Picture a methionine exposed on the face of a blue copper protein, with glutamates beside it and a histidine nearby. That greasy patch with an acidic rim is where our binder, a nanobody, sits. The target is a blue (type 1) copper domain-containing protein from Alphaproteobacteria, a family best known for shuttling electrons.

Target: MKPSRRQTLFLMGATAAAGLTAGPALAGSKTIVQVSMWDRGTDAMSSFDMTKPIMLGTKGVAYKDSAPMGFTANKYVIPSGQVEFVVTNTSSVMEHEMLVIPIKDVTRPLPYNKDEARLDEDAAGSLGEVSETEPGGTGRVTLSLKPGTYMLTCNIAGHYAMGMWTLITVI
Starting nanobody: EVQLVESGGGLVQAGGSLRLSCAASGSTVRGNSVGWYRQAPGKQRVVVASIFSRGSTYYSNSVKGRFTISRDNAKNTVYLQMNSLKPEDTAVYYCWLFDPFIGFYWGQGTQVTVSS

Everything here, poses and rankings alike, comes from a structure prediction model; no assay has measured any of it. Residues are numbered sequentially along each chain.

The methionine is the target's M94. In the starting pose, three binder aromatics pack on it: F52 from CDR2, and W96 and F98 from CDR3. F98 also reaches the target's G158, H159 and M162. Binder F104 and W106 cover T42 and S46, while P100 and F101 lie against A117. The acidic rim includes the target's E95, E132 and E134, facing CDR2. Each candidate below starts from the running best at that point.

## Trial 1: R54S/S56R

Both mutations are in CDR2. In the starting design, R54 forms a salt bridge with the target's E132 but sits near R118, a like charge. S56 hydrogen-bonds to E95. What happens if serine and arginine trade places?

The candidate ranks higher and becomes the running best. S54 now hydrogen-bonds to E95, while R56 forms a salt bridge with E95 and hydrogen-bonds to the backbone of E132. A likely reason is that the arginine keeps an acidic partner without the recorded clash of charge with R118.

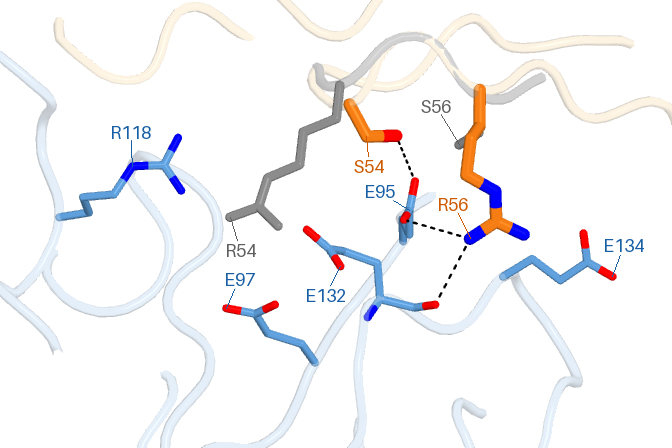
R54S/S56R beside target residues E95, R118 and E132, with the old side chains in gray, the new ones in orange and the target in blue. Each close-up shows one of several predicted models, with close polar atoms joined by dashes; the discussion ignores those that don't recur across predictions.

## Trial 2: S54N/Y58F

We stay in CDR2. S54 holds its hydrogen bond to E95, and Y58 packs on the target's E134 and P135. The mutations lengthen the first side chain and remove the hydroxyl from the second.

By the score this candidate is inferior, so the running best stays. F58 packs just where Y58 did, but N54 makes only slight contact with E95 and E132. Nearby, F52 loses M94 and P135, and R56 loses the E132 backbone. Perhaps the bulkier asparagine fits less well, though the two mutations are not separated.

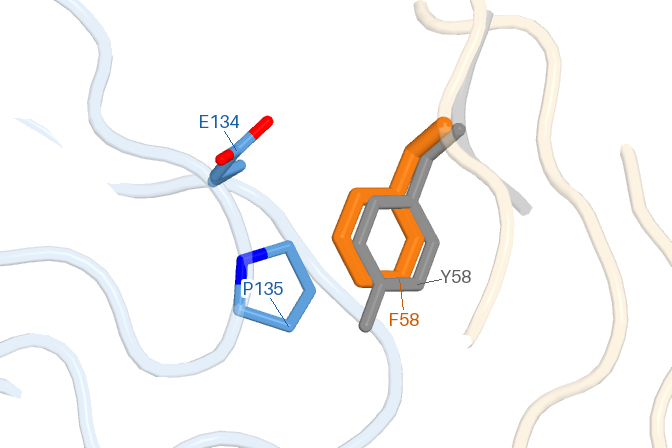
Y58F beside target residues E134 and P135.

## Trial 3: S50L/P100V

S50, in CDR2, only grazes the target's V93. P100, in CDR3, packs on A157. Both mutations put in a branched aliphatic side chain.

The candidate ranks far lower and is set aside. The model no longer settles on a binding pose, so there are no new contacts to read. Leucine is much larger than serine and may crowd its surroundings, but the valine could equally be at fault.

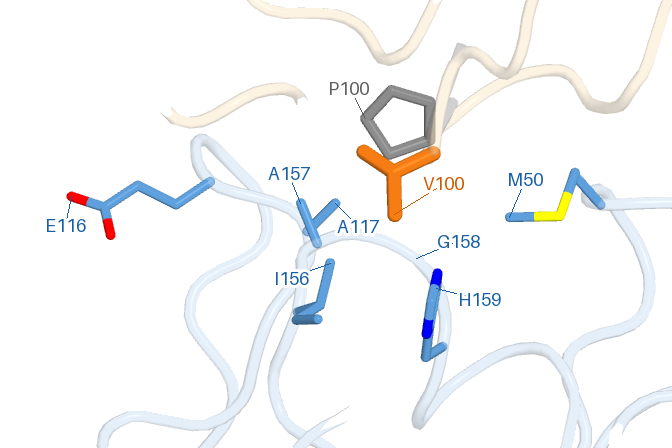
P100V laid onto the earlier design's pose, near target residues A117, A157 and G158.

## Trial 4: F52N/F98T/P100L/G103W

Here are four mutations at once. F52 packs on M94, E95 and P135; F98 covers M94, G158, H159 and M162; P100 packs on A157; and G103, in CDR3, just brushes M50.

Predicted affinity is expected to drop sharply, and the running best is unchanged. Again no reliable pose emerges. Two aromatics give way to small polar residues, which plausibly strips hydrophobic cover from the methionines, but four simultaneous mutations cannot be ranked by blame.

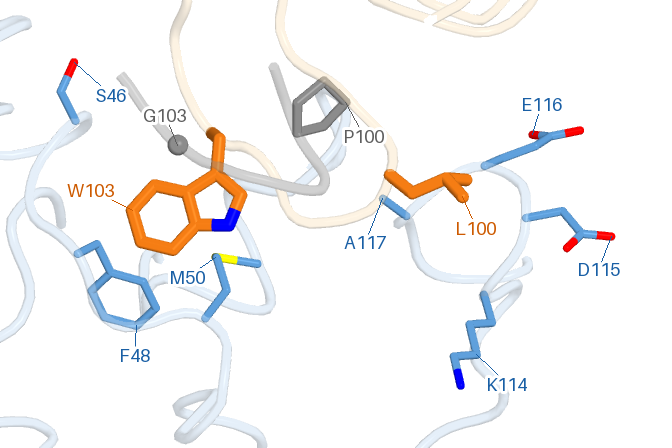
G103W/P100L near target residues M50, D115 and A117.

## Trial 5: Y58R/I102L

Y58 returns, still packing on E134 and P135. This time it becomes arginine. In CDR3, I102, which lightly touches M50, becomes leucine.

This one is superior by the score and is carried forward. R58 packs on P135 and hydrogen-bonds to its backbone, while L102 touches M50 as lightly as before. The visible change is at 58, where a positive charge plausibly suits the acidic rim, though the leucine's share is unknown.

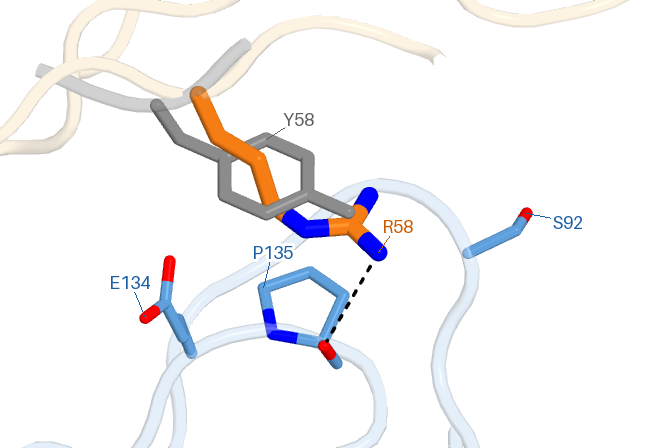
Y58R beside target residues E134 and P135.

## Trial 6: S54F/R58Y/P100G/L102H

Now S54 gives up its hydrogen-bonding side chain, R58 reverts to tyrosine, P100 becomes glycine, and L102 becomes histidine. Their contacts in the running best are E95, P135, A157 and M50 respectively.

The candidate ranks far lower and goes no further. F54 only skims E132, Y58 packs on E134, and G100 and H102 make light contacts. F98 gains M69 and V47 gains S92, yet R56 loses its salt bridge with E95. That lost charge pairing may matter, but we can't trace it to one mutation.

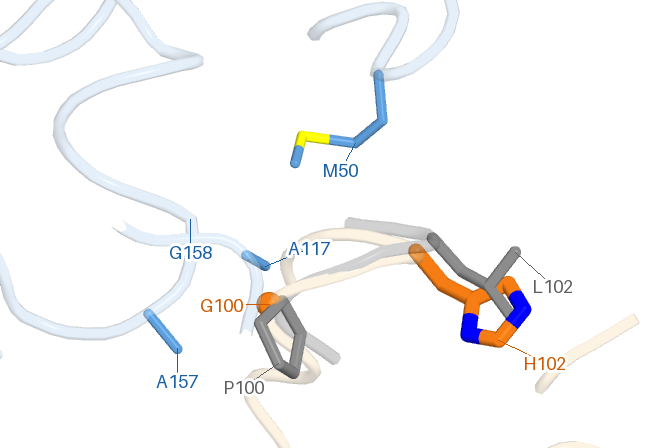
P100G/L102H near target residues M50, A117 and A157.

## Trial 7: N32K/S33D/T57I/F101H

Three of these positions, N32 and S33 in CDR1 and T57 in CDR2, have no steady target contact. The fourth, F101 in CDR3, packs on D115 and A117.

The candidate ranks higher, and all four mutations enter the running best. H101 still packs on A117 and now hydrogen-bonds to the backbone of D115. D33 lightly touches M94; K32 and I57 remain without steady contact. R56 exchanges its E132 backbone bond for packing on E134. Histidine's added polarity is one plausible gain, not an isolated one.

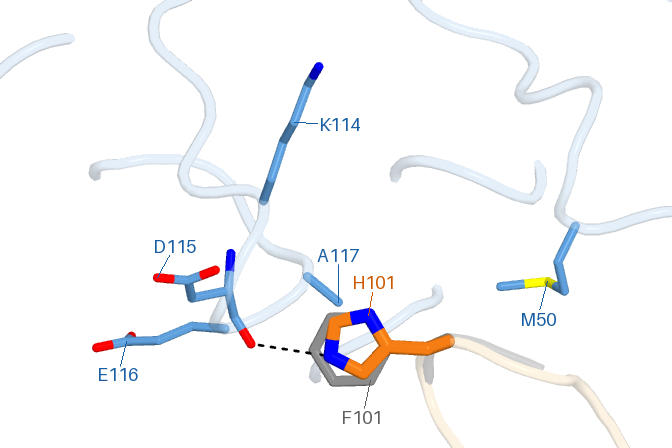
F101H near target residues D115 and A117.

## Trial 8: R56H/F104N

R56 now has its salt bridge with E95 and its packing on E134. At the other end of the interface, CDR3's F104 packs on T42, M45 and S46. Histidine and asparagine replace them.

Affinity is expected to fall steeply, and the running best holds. No dependable pose is left. Polar asparagine is a poor match for M45, and histidine is less reliably charged than arginine; either could contribute.

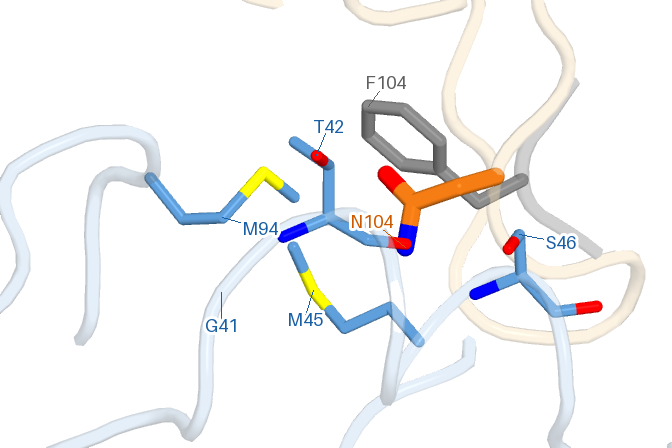
F104N laid onto the earlier design's pose, near target residues T42, M45 and S46.

## Trial 9: F52H/S54H/G103L/F104L

F52 covers M94, E95 and P135, S54 bonds to E95, G103 grazes M50, and F104 covers T42, M45 and S46. Two histidines go into CDR2 and two leucines into CDR3.

By the score, the result is far inferior, and nothing carries over. The pose is again unreliable. Losing the aromatic F52 against M94 is a plausible cost, but the set offers no way to isolate it.

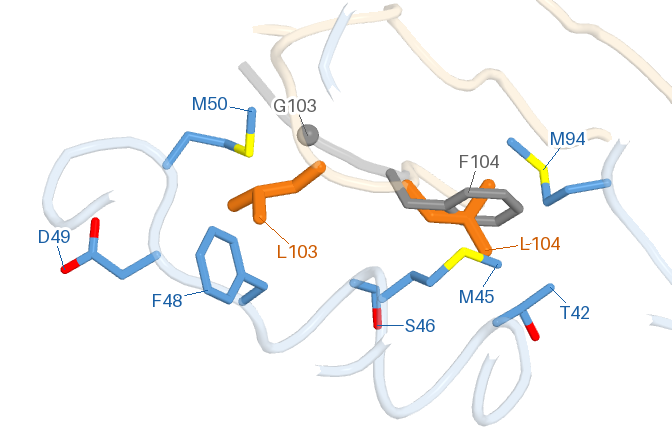
F104L/G103L laid onto the earlier design's pose, near target residues T42, M45 and M50.

## Trial 10: D33R/S54V

D33 touches M94 lightly, and S54 hydrogen-bonds to E95. The mutations reverse a charge in CDR1 and remove a hydroxyl in CDR2.

The candidate ranks far lower, leaving the running best in place. The model finds no trustworthy pose. Valine's side chain cannot hydrogen-bond to E95, which may be part of the story; the effect of R33 stays open.

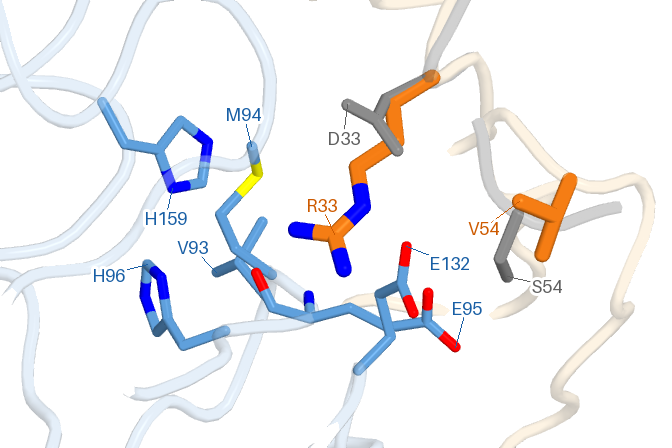
D33R/S54V laid onto the earlier design's pose, near target residues M94 and E95.

## Trial 11: R58A/L102I

In the running best, R58 packs on P135 and L102 brushes M50. Alanine cuts the first side chain short; isoleucine merely reshapes the second.

This candidate ranks lower, though it doesn't collapse, and the running best stays. A58 has no steady target contact, while I102 touches M50 as L102 did. The lost reach and charge at 58 are the likelier cause.

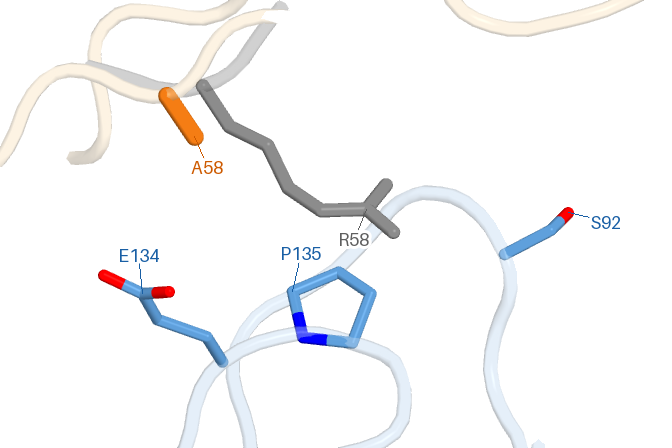
R58A beside target residues E134 and P135.

## Trial 12: R56S/R58Y

Both CDR2 arginines go: R56, with its E95 salt bridge and E134 packing, and R58, which packs on P135.

Predicted affinity is expected to be much reduced, so the candidate is dropped. S56 barely reaches E95, while Y58 still packs on P135. Removing two positive charges beside an acidic rim is a reasonable explanation.

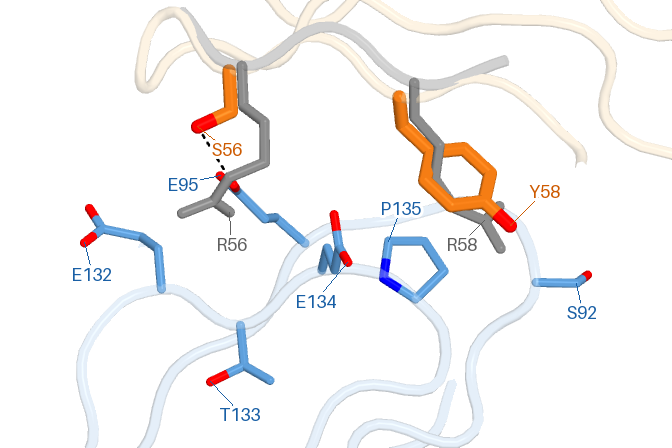
R56S/R58Y near target residues E95, E134 and P135.

## Trial 13: F52E/R56S

F52 packs on M94, E95 and P135, and R56 pairs with E95. Glutamate and serine take over.

The candidate is far inferior by the score, and the running best survives. No confident placement remains. A negative side chain near E95 probably invites repulsion, just as the balancing arginine disappears.

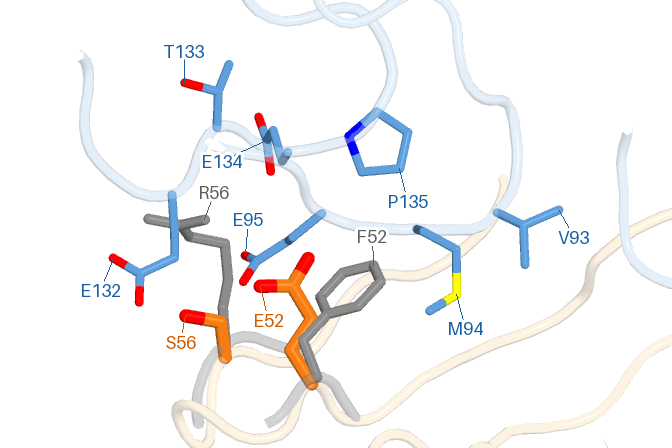
F52E/R56S laid onto the earlier design's pose, near target residues M94, E95 and E134.

## Trial 14: R56N/F104L

R56 has its salt bridge with E95 and packing on E134; F104 covers T42, M45 and S46. Asparagine drops the charge, and leucine drops the aromatic ring.

The candidate ranks level with the running best, which therefore stays. N56 hydrogen-bonds to E95. L104 packs on the same three residues, and its backbone hydrogen-bonds to S46. Leucine is still hydrophobic, which may be enough here, though offsetting effects are possible.

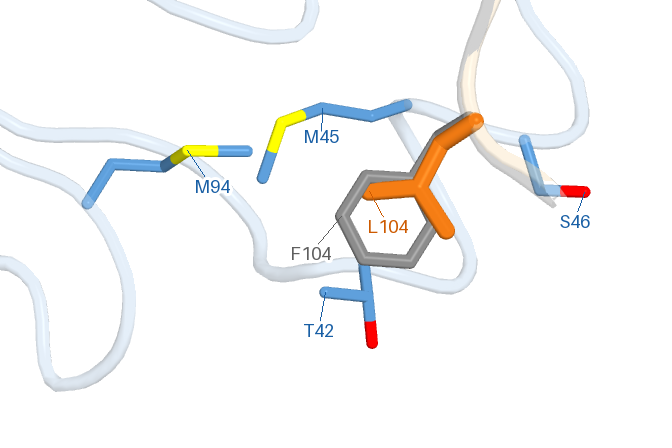
F104L near target residues T42, M45 and S46.

## Trial 15: S54H/F98M

S54 bonds to E95, and F98 spans M94, G158, H159 and M162. Histidine and methionine replace them.

The candidate ranks far lower. H54 only grazes E116 and R118, while M98 packs on M50 and M162. F52 also loses M94 and P135, and R56 loses E134. Methionine is hydrophobic but lacks the flat ring, a possible reason for the narrower cover.

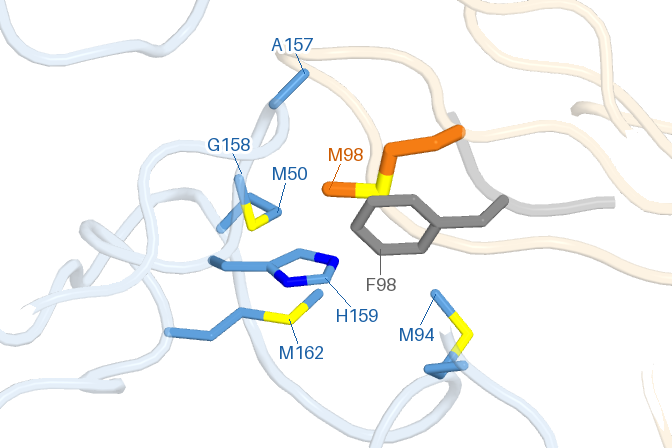
F98M near target residues M94, H159 and M162.

## The design we end with

The running best from trial 7 is the overall best, and it ranks far higher than the starting design.

Final nanobody: EVQLVESGGGLVQAGGSLRLSCAASGSTVRGKDVGWYRQAPGKQRVVVASIFSSGRIRYSNSVKGRFTISRDNAKNTVYLQMNSLKPEDTAVYYCWLFDPHLGFYWGQGTQVTVSS

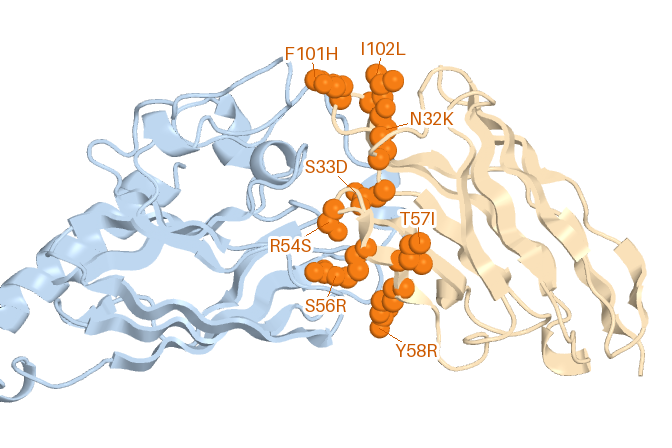
The whole final complex, with the target in pale blue, the binder in pale orange and the side chains that differ from the start as orange spheres.

## What this target wants

The predictions favor an aromatic core over the methionine patch. Keep phenylalanine at 52 and 98: every replacement tried there ranks far lower, though always alongside other mutations. W96 on V93 and W106 on T42, D43 and S46 complete the cover, but neither is tested. Position 104 needs a hydrophobic side chain; leucine can serve, while asparagine appears only in a failed pair.

Facing the acidic rim, the predictions favor arginine at 56 and 58. Asparagine at 56 holds level when paired with F104L, so the salt bridge is not strictly essential. At 58, tyrosine, phenylalanine and alanine all appear in lower-ranking candidates. Serine suits 54, where it bonds to E95; no substitute tried there has helped, but none is tested alone.

In CDR3, keep proline at 100 and glycine at 103, with the same caution about combined mutations, and consider histidine at 101 for D115 and A117. Above all, avoid placing negative charge against E95, or trading the core aromatics for small polar residues.